The site on this aldo-keto reductase from Lactobacillaceae posed a problem in polar recognition. Its helices and loops carried many carboxylates, a few arginines and little hydrophobic surface, and a binder has to compensate for any water it strips from such charged groups. The starting binder was a 114-residue nanobody (VHH). No experiment stands behind the structures or binding outcomes here; all are computed predictions.

Target sequence: MDVVEDQYSLIHREAEQELFPYLRENNISFVPFFPLASGLLTGKYTKELSFPEGDIRSENPDFKGERFERIIDKVNEVSKIAKTHDVSTAQLVLAWYMKNPDITVVIPGAKKAEQVASNAKAMQVILSNDEYDKINAIFE

Starting nanobody: QVQLVESGGGLVQAEGSLRLSCLVSGDDLSDYSIGWYRQAPGKQREFVARILRDGSTYYADSVRGRFTISKDNSKKTLYLQMGSLQPEDTAVYYCRLGYYSRYWGQGTQVTVSS

Predicted complex (target, then binder):
Amino acid sequence: MDVVEDQYSLIHREAEQELFPYLRENNISFVPFFPLASGLLTGKYTKELSFPEGDIRSENPDFKGERFERIIDKVNEVSKIAKTHDVSTAQLVLAWYMKNPDITVVIPGAKKAEQVASNAKAMQVILSNDEYDKINAIFE
Amino acid sequence: QVQLVESGGGLVQAEGSLRLSCLVSGDDLSDYSIGWYRQAPGKQREFVARILRDGSTYYADSVRGRFTISKDNSKKTLYLQMGSLQPEDTAVYYCRLGYYSRYWGQGTQVTVSS
Repeated sequence: MDVVEDQYSLIHREAEQELFPYLRENNISFVPFFPLASGLLTGKYTKELSFPEGDIRSENPDFKGERFERIIDKVNEVSKIAKTHDVSTAQLVLAWYMKNPDITVVIPGAKKAEQVASNAKAMQVILSNDEYDKINAIFE
Repeated sequence: QVQLVESGGGLVQAEGSLRLSCLVSGDDLSDYSIGWYRQAPGKQREFVARILRDGSTYYADSVRGRFTISKDNSKKTLYLQMGSLQPEDTAVYYCRLGYYSRYWGQGTQVTVSS
């Protein structure tokens, strides 16, 4: 079974343009890495975030300026949907990947070698088609 | 089989207006979200606007306040009213049905001269 791993998340959609059509045509599986975008997609950050000098996040464009603030606004909209499912924002984002037809499997964070089953609550989330479309529209 | 046909593109001077149309055949437009995307020469395709099944609309920041997305379910047609056009709006404009499929139209060229 052929598998491709590449960066893909709600805030990094470049794989959708040419890679996903190619993988589908050739029956190749896709596994995203950084699916929670260094924590940005978990809801743990606010716009008032500041970094200690030398913090590697201070050099990441996703954590800078207007882009960072727009990401936070978008994540806050997703958090409202997560509340209606009684789950964390991270669990709702994982559910979005599981509903995405171009994604074969998602492996969360630092526990990727052991823990798909430990995310059982995310696996039980059933997003409606309307919720899925809304999440997509928020992050476009 | 679903088909998407864009029309209404053309050459227009800066600050001008155009209205794009996307005719959807082979399915019921009311069952889907549908949106506009564009691709300028040498750039990746980017989102412009989307209208959801419930009528909610979403716009890229670069077009907010200048463009209006709408649809007419009885005519199976999606529209994009583009106002205050600028040279940077020059692109091929595509419609896309939903997010699950690769249903794209062939595109319509919009060229905005300065």

Numbering ran sequentially along each chain, with no antibody scheme applied. Each candidate was made from the current lead and compared with it, beginning with the starting nanobody.

The first candidate was R53->H + Y99->L. In the binder's CDR2, R53 formed a salt bridge with target D130. In CDR3, Y99 lay against target D133, N136 and E140 and hydrogen-bonded to the backbone of A137. Predicted affinity decreased relative to the current lead. The variant had no reliable placement on the target, and the cost could not be divided between the two mutations.

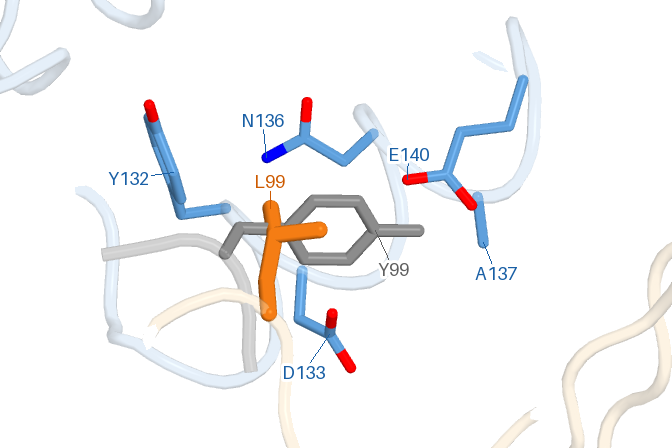
Binder Y99->L beside target Y132, D133, N136, A137 and E140, with the old side chain gray, the new one orange and target residues blue. Throughout, dashed lines are the polar contacts of just the one model drawn; the text counts only contacts that most of the models share.

S33->A removed the hydroxyl from a CDR1 serine that only grazed target D133. The computed verdict was a loss. No dependable bound arrangement emerged. Since alanine is close to serine in size, the hydroxyl may have mattered more than its faint contact suggested.

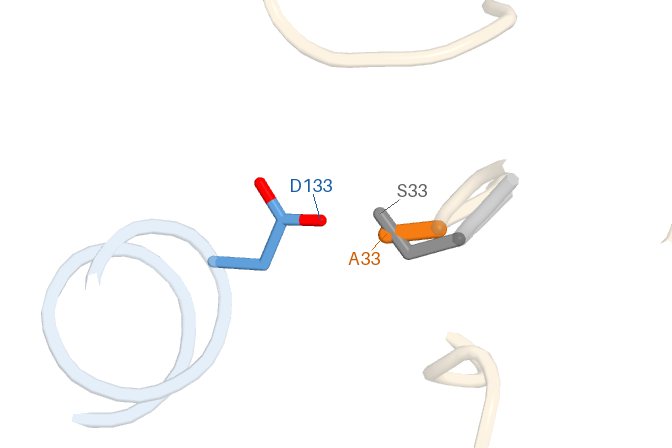
Binder S33->A beside target D133.

R50->S + R53->P replaced two CDR2 arginines, which paired with target E140 and D130 respectively. Given these mutations, the model expected diminished binding. It could not settle on a complex. Removing two positive charges from an acidic surface was a plausible cause, though proline could also have distorted the loop.

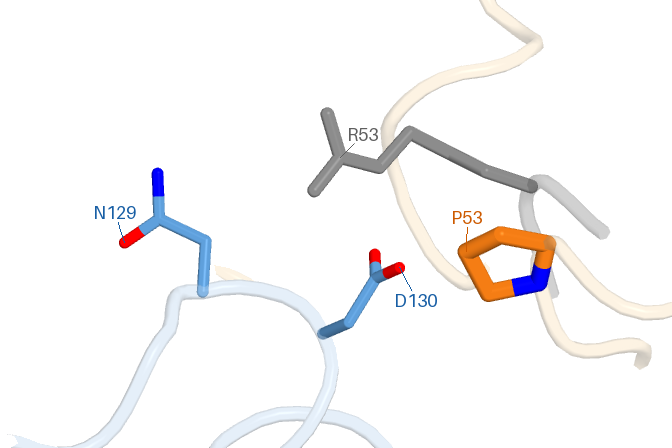
Binder R53->P near target N129 and D130.

S33->Y put a large aromatic side chain where serine brushed target D133. The predicted binding outlook was likely negative. The nanobody's position became uncertain. Tyrosine retains a hydroxyl but holds it much farther from the backbone, so it probably could not stand in for serine.

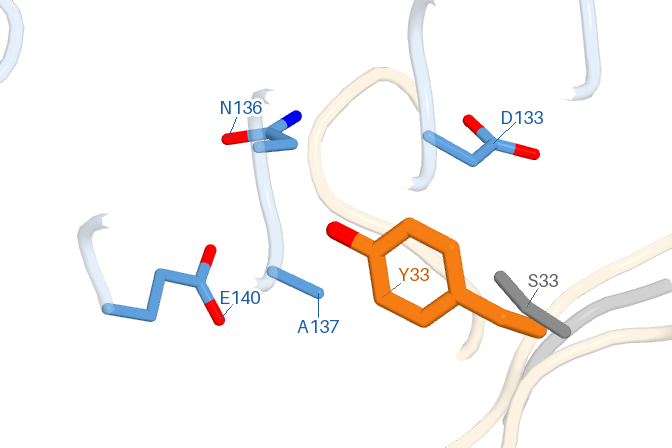
Binder S33->Y with target D133, N136, A137 and E140.

L52->M exchanged a CDR2 leucine, resting against target D133 and K134, for a longer, more flexible side chain. According to the structural model, binding was essentially unaffected. Methionine kept both neighbors and reached target A137, while binder Q44 met target Q17. The added contacts brought no evident benefit, and the starting nanobody remained the current lead.

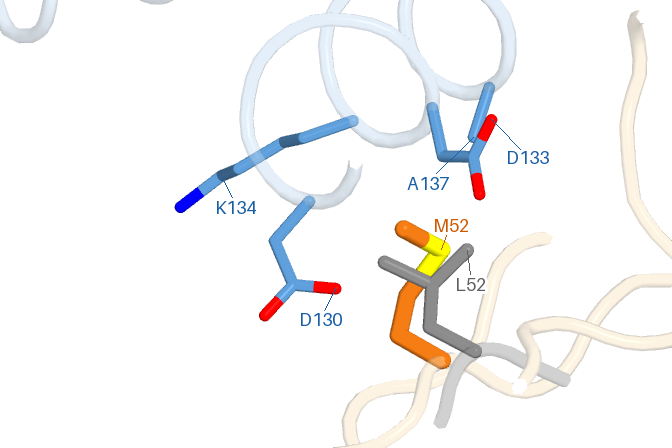
Binder L52->M with target D130, D133, K134 and A137.

Y58->G deleted a CDR2 aromatic side chain that leaned on target A137. Predicted affinity increased greatly relative to the current lead. G58 had no stable contact of its own, but binder R53 gained a salt bridge to target D133 and contact with N129, and framework R45 met target Q17. Binder Y37 lost its hydrogen bond to target E140, Y99 its packing against E140, and L52 its contact with target K134.

Removing the ring, or freeing the backbone, may have let the nanobody settle into a better position. In that arrangement, binder S33 hydrogen-bonded to target D133, and binder Y99 to target E140. This candidate became the current lead.

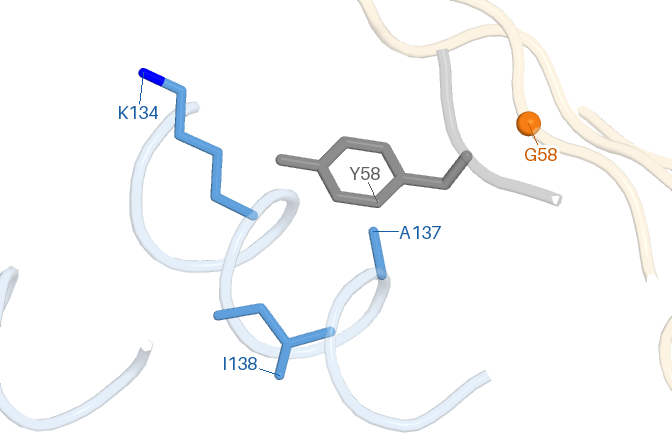
Binder Y58->G near target K134, A137 and I138.

S33->R + Y99->G changed both of those hydrogen-bonding residues and removed the ring that lay against target D133 and N136. The computed verdict was a heavy loss. No convincing complex formed in the model, and either mutation could have been responsible.

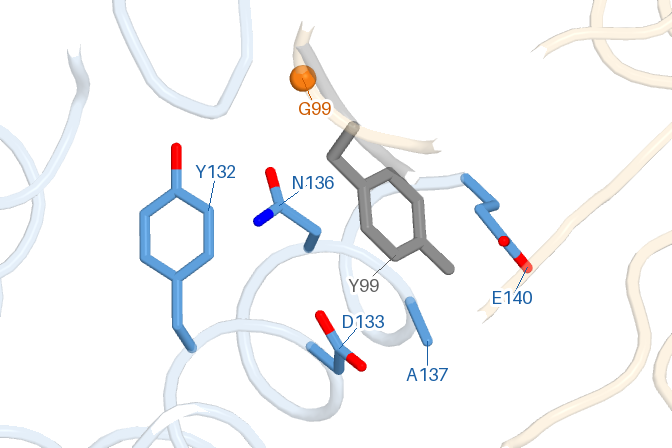
Binder Y99->G, with the variant laid onto the earlier design's pose, beside target Y132, D133, N136, A137 and E140.

S33->R was then made alone, replacing the serine bonded to target D133 with a long cation. Given this mutation, the model expected sharply diminished binding. R33 formed a salt bridge with target E140 instead. That carboxylate already had binder R50 and Y99 as partners in the current lead, so the new pairing may have disturbed them while giving up the short bond to D133.

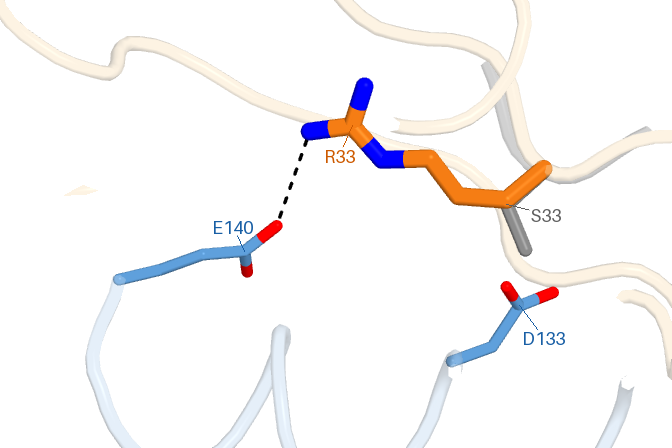
Binder S33->R with target D133 and E140.

S33->K put a slimmer cation in place of the same hydrogen bond donor to target D133. The predicted outlook was strongly negative. The bound geometry was unresolved. Together with the alanine, tyrosine and arginine variants, this suggested that the position needed both small size and a polar tip, and that opposite charge was no substitute.

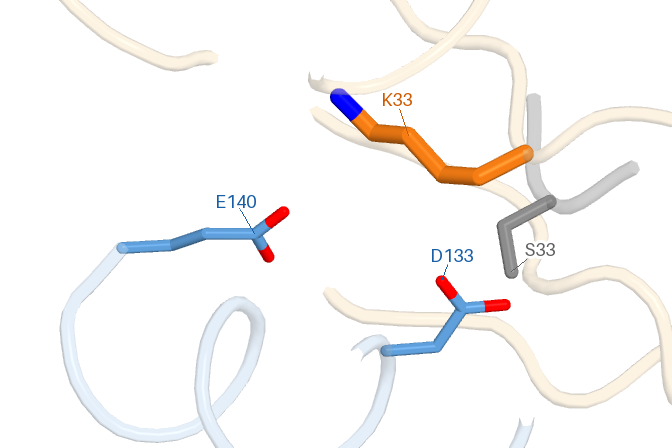
Binder S33->K with target D133 and E140.

R50->I placed a branched hydrocarbon where arginine lay against target E140 and formed a salt bridge with it. According to the structural model, binding decreased greatly. No trustworthy placement was found. Isoleucine offers a carboxylate neither charge nor side-chain hydrogen bonds, which probably accounted for the loss.

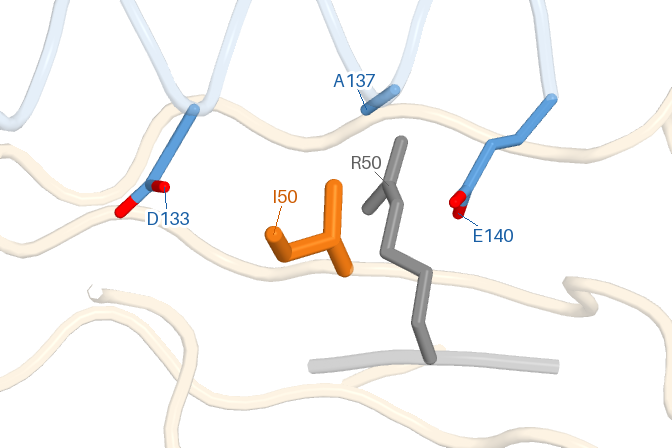
Binder R50->I near target D133, A137 and E140.

R50->K kept the positive charge that paired with target E140 but changed the group carrying it. Predicted affinity fell far below that of the current lead. The complex was again poorly defined. Lysine is shorter and lacks the flat guanidinium that can engage both carboxylate oxygens, so reach and hydrogen bond geometry appeared to matter beyond charge.

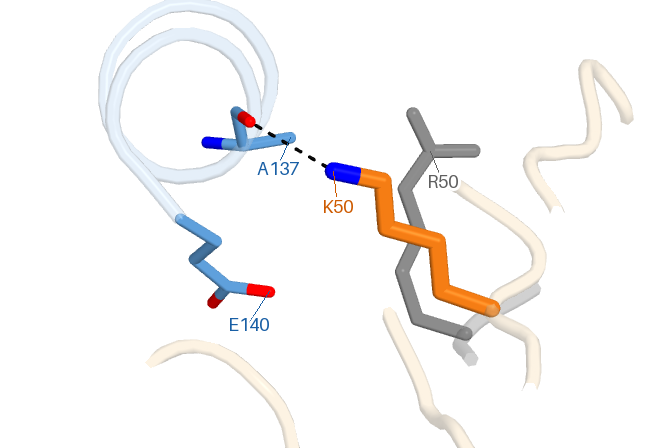
Binder R50->K near target A137 and E140.

L52->Y + Y99->D enlarged a leucine that now only skimmed target D133 and A137, and replaced the tyrosine contacting target D133, N136 and E140 with an acid. The computed verdict was a large loss. There was no reliable structure to inspect. Aspartate would likely be repelled by the nearby carboxylates, but crowding at binder position 52 could also have contributed.

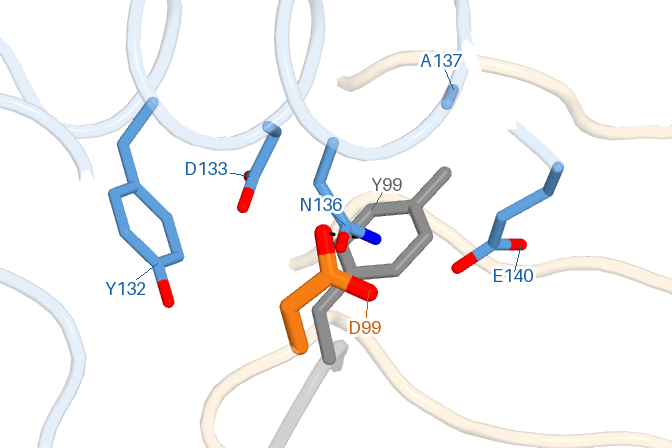
Binder Y99->D with target Y132, D133, N136, A137 and E140.

R53->S shortened the arginine that rested on target N129 and bridged both D130 and D133. Given this mutation, the model expected much weaker binding. It gave the nanobody no definite position. Serine could hardly span two carboxylates or offset their charge, and this single mutation supported a role for R53 that the earlier double mutants had left ambiguous.

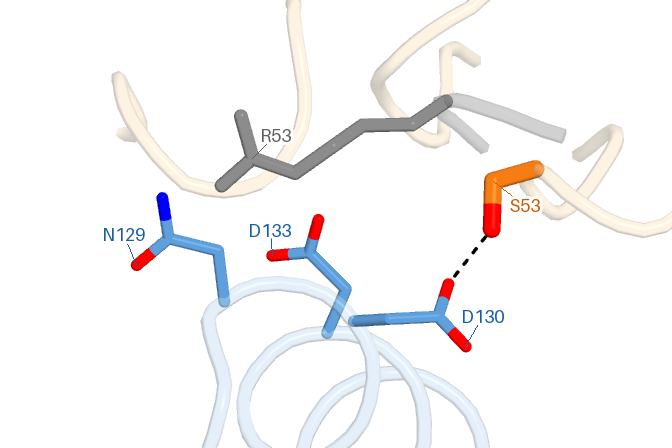
Binder R53->S with target N129, D130 and D133.

S101->G + R102->H altered adjacent CDR3 residues. Binder S101 touched target F20 and P21 and hydrogen-bonded to target D102 through both backbone and side chain. Binder R102 sat against target R24, placing two positive charges together. The predicted binding outlook was likely positive.

G101 retained only the backbone bond to target D102. Binder H102 stayed against target R24 and hydrogen-bonded to both R24 and D102, while binder R96 came near the like-charged target R13. Trading repulsion for hydrogen bonds from a mostly neutral histidine was a plausible explanation, although neither mutation was examined alone. Both joined Y58->G in the current lead.

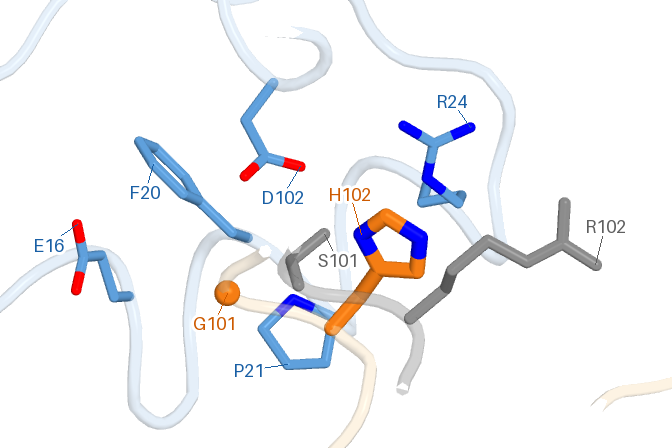
Binder S101->G + R102->H with target E16, F20, P21, R24 and D102.

R96->G removed a CDR3 arginine with mixed surroundings: a salt bridge to target E16 and a like charge nearby in target R13. According to the structural model, binding decreased steeply. G96 made no lasting contact. Binder R53 lost its bridge to target D130, Y99 its contact with target D133, and G101 its bond to target D102. New contacts from binder L52, Y100 and H102 did not compensate. The E16 pairing seemed to outweigh the repulsion, though glycine may also have loosened the loop.

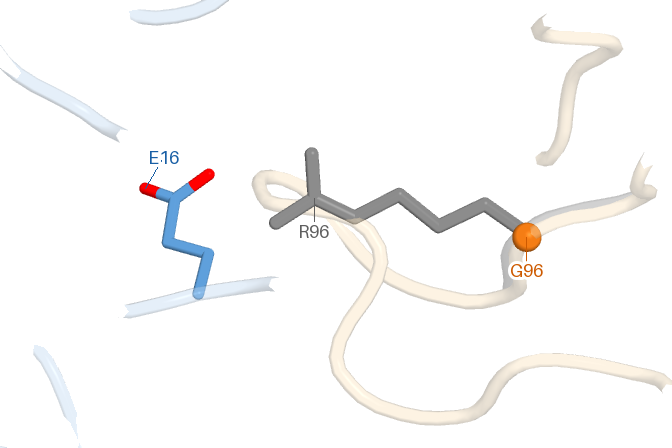
Binder R96->G beside target E16.

Y99->M substituted a flexible thioether for the tyrosine that covered target D133, N136 and A137 and hydrogen-bonded to E140. Predicted affinity dropped far below that of the current lead. M99 touched target N129 instead. Binder H102 met target E16 and binder Y103 met target R24, but the hydrogen bonds from binder S33, G101 and H102 to target D133, D102 and R24, respectively, disappeared. The ring and hydroxyl apparently helped keep the wider interface aligned.

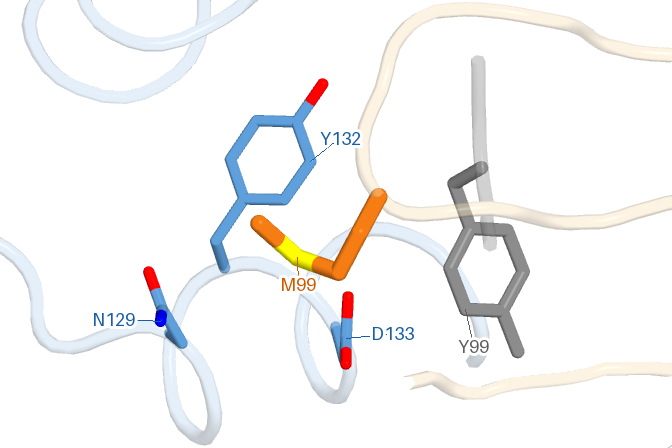
Binder Y99->M, with the old binder laid onto the new pose, near target N129, Y132 and D133.

R96->Y + Y99->N replaced the arginine paired with target E16 and the tyrosine engaging target D133, N136, A137 and E140. The computed verdict was a severe loss. Y96 merely grazed target E16, and N99 made only glancing contact with target P101, Y132 and D133. Binder R53 lost its bridge to target D130, which now lay near the like-charged binder D54. Binder G101 and H102 lost their bonds to target D102 and R24, despite some new packing by L52 and H102. Neither replacement seemed to reproduce its predecessor's role, and their separate costs were unknown.

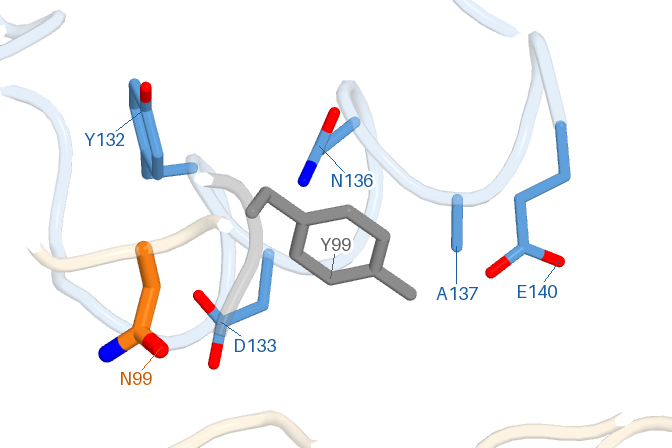
Binder Y99->N with target Y132, D133, N136, A137 and E140.

The best design overall carried Y58->G + S101->G + R102->H. It was predicted to bind far better than the starting nanobody, with moderate confidence in the modelled interface.

Final nanobody: QVQLVESGGGLVQAEGSLRLSCLVSGDDLSDYSIGWYRQAPGKQREFVARILRDGSTGYADSVRGRFTISKDNSKKTLYLQMGSLQPEDTAVYYCRLGYYGHYWGQGTQVTVSS

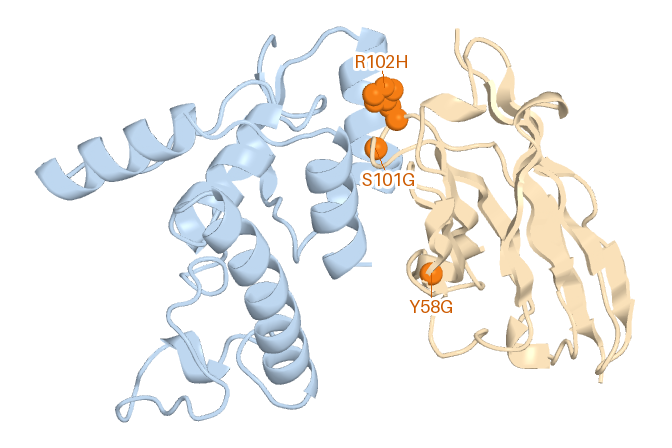
The whole final complex, with the target pale blue, the binder pale orange and the side chains that differ from the start shown as orange spheres.

On the target's acidic stretch from D130 to E140, the predictions favored precisely placed polar partners. These were arginine at binder position 50 for E140, arginine at 53 for D130 and D133, a small serine at 33 for D133, and tyrosine at 99 to lie along the helix and bond to E140. Across the rest of the site, they favored binder R96 facing target E16, and the binder pair G101 and H102 bonding to target D102 and R24. Binder Y100 on target P101 and framework residues Q44, R45, F47 and W104 completed the modelled interface, but were never mutated.

The predictions also preferred glycine to tyrosine at binder position 58, and accepted leucine or methionine at 52 in the starting design. They argued against enlarging S33 or removing its hydroxyl, replacing R50 even with lysine, removing R53 or R96, and giving up the tyrosine at 99. Less certainly, they disfavored a positive charge against target R24. Acidic as the surface was, the cations it favored in the model were those with the reach and shape to meet particular carboxylates.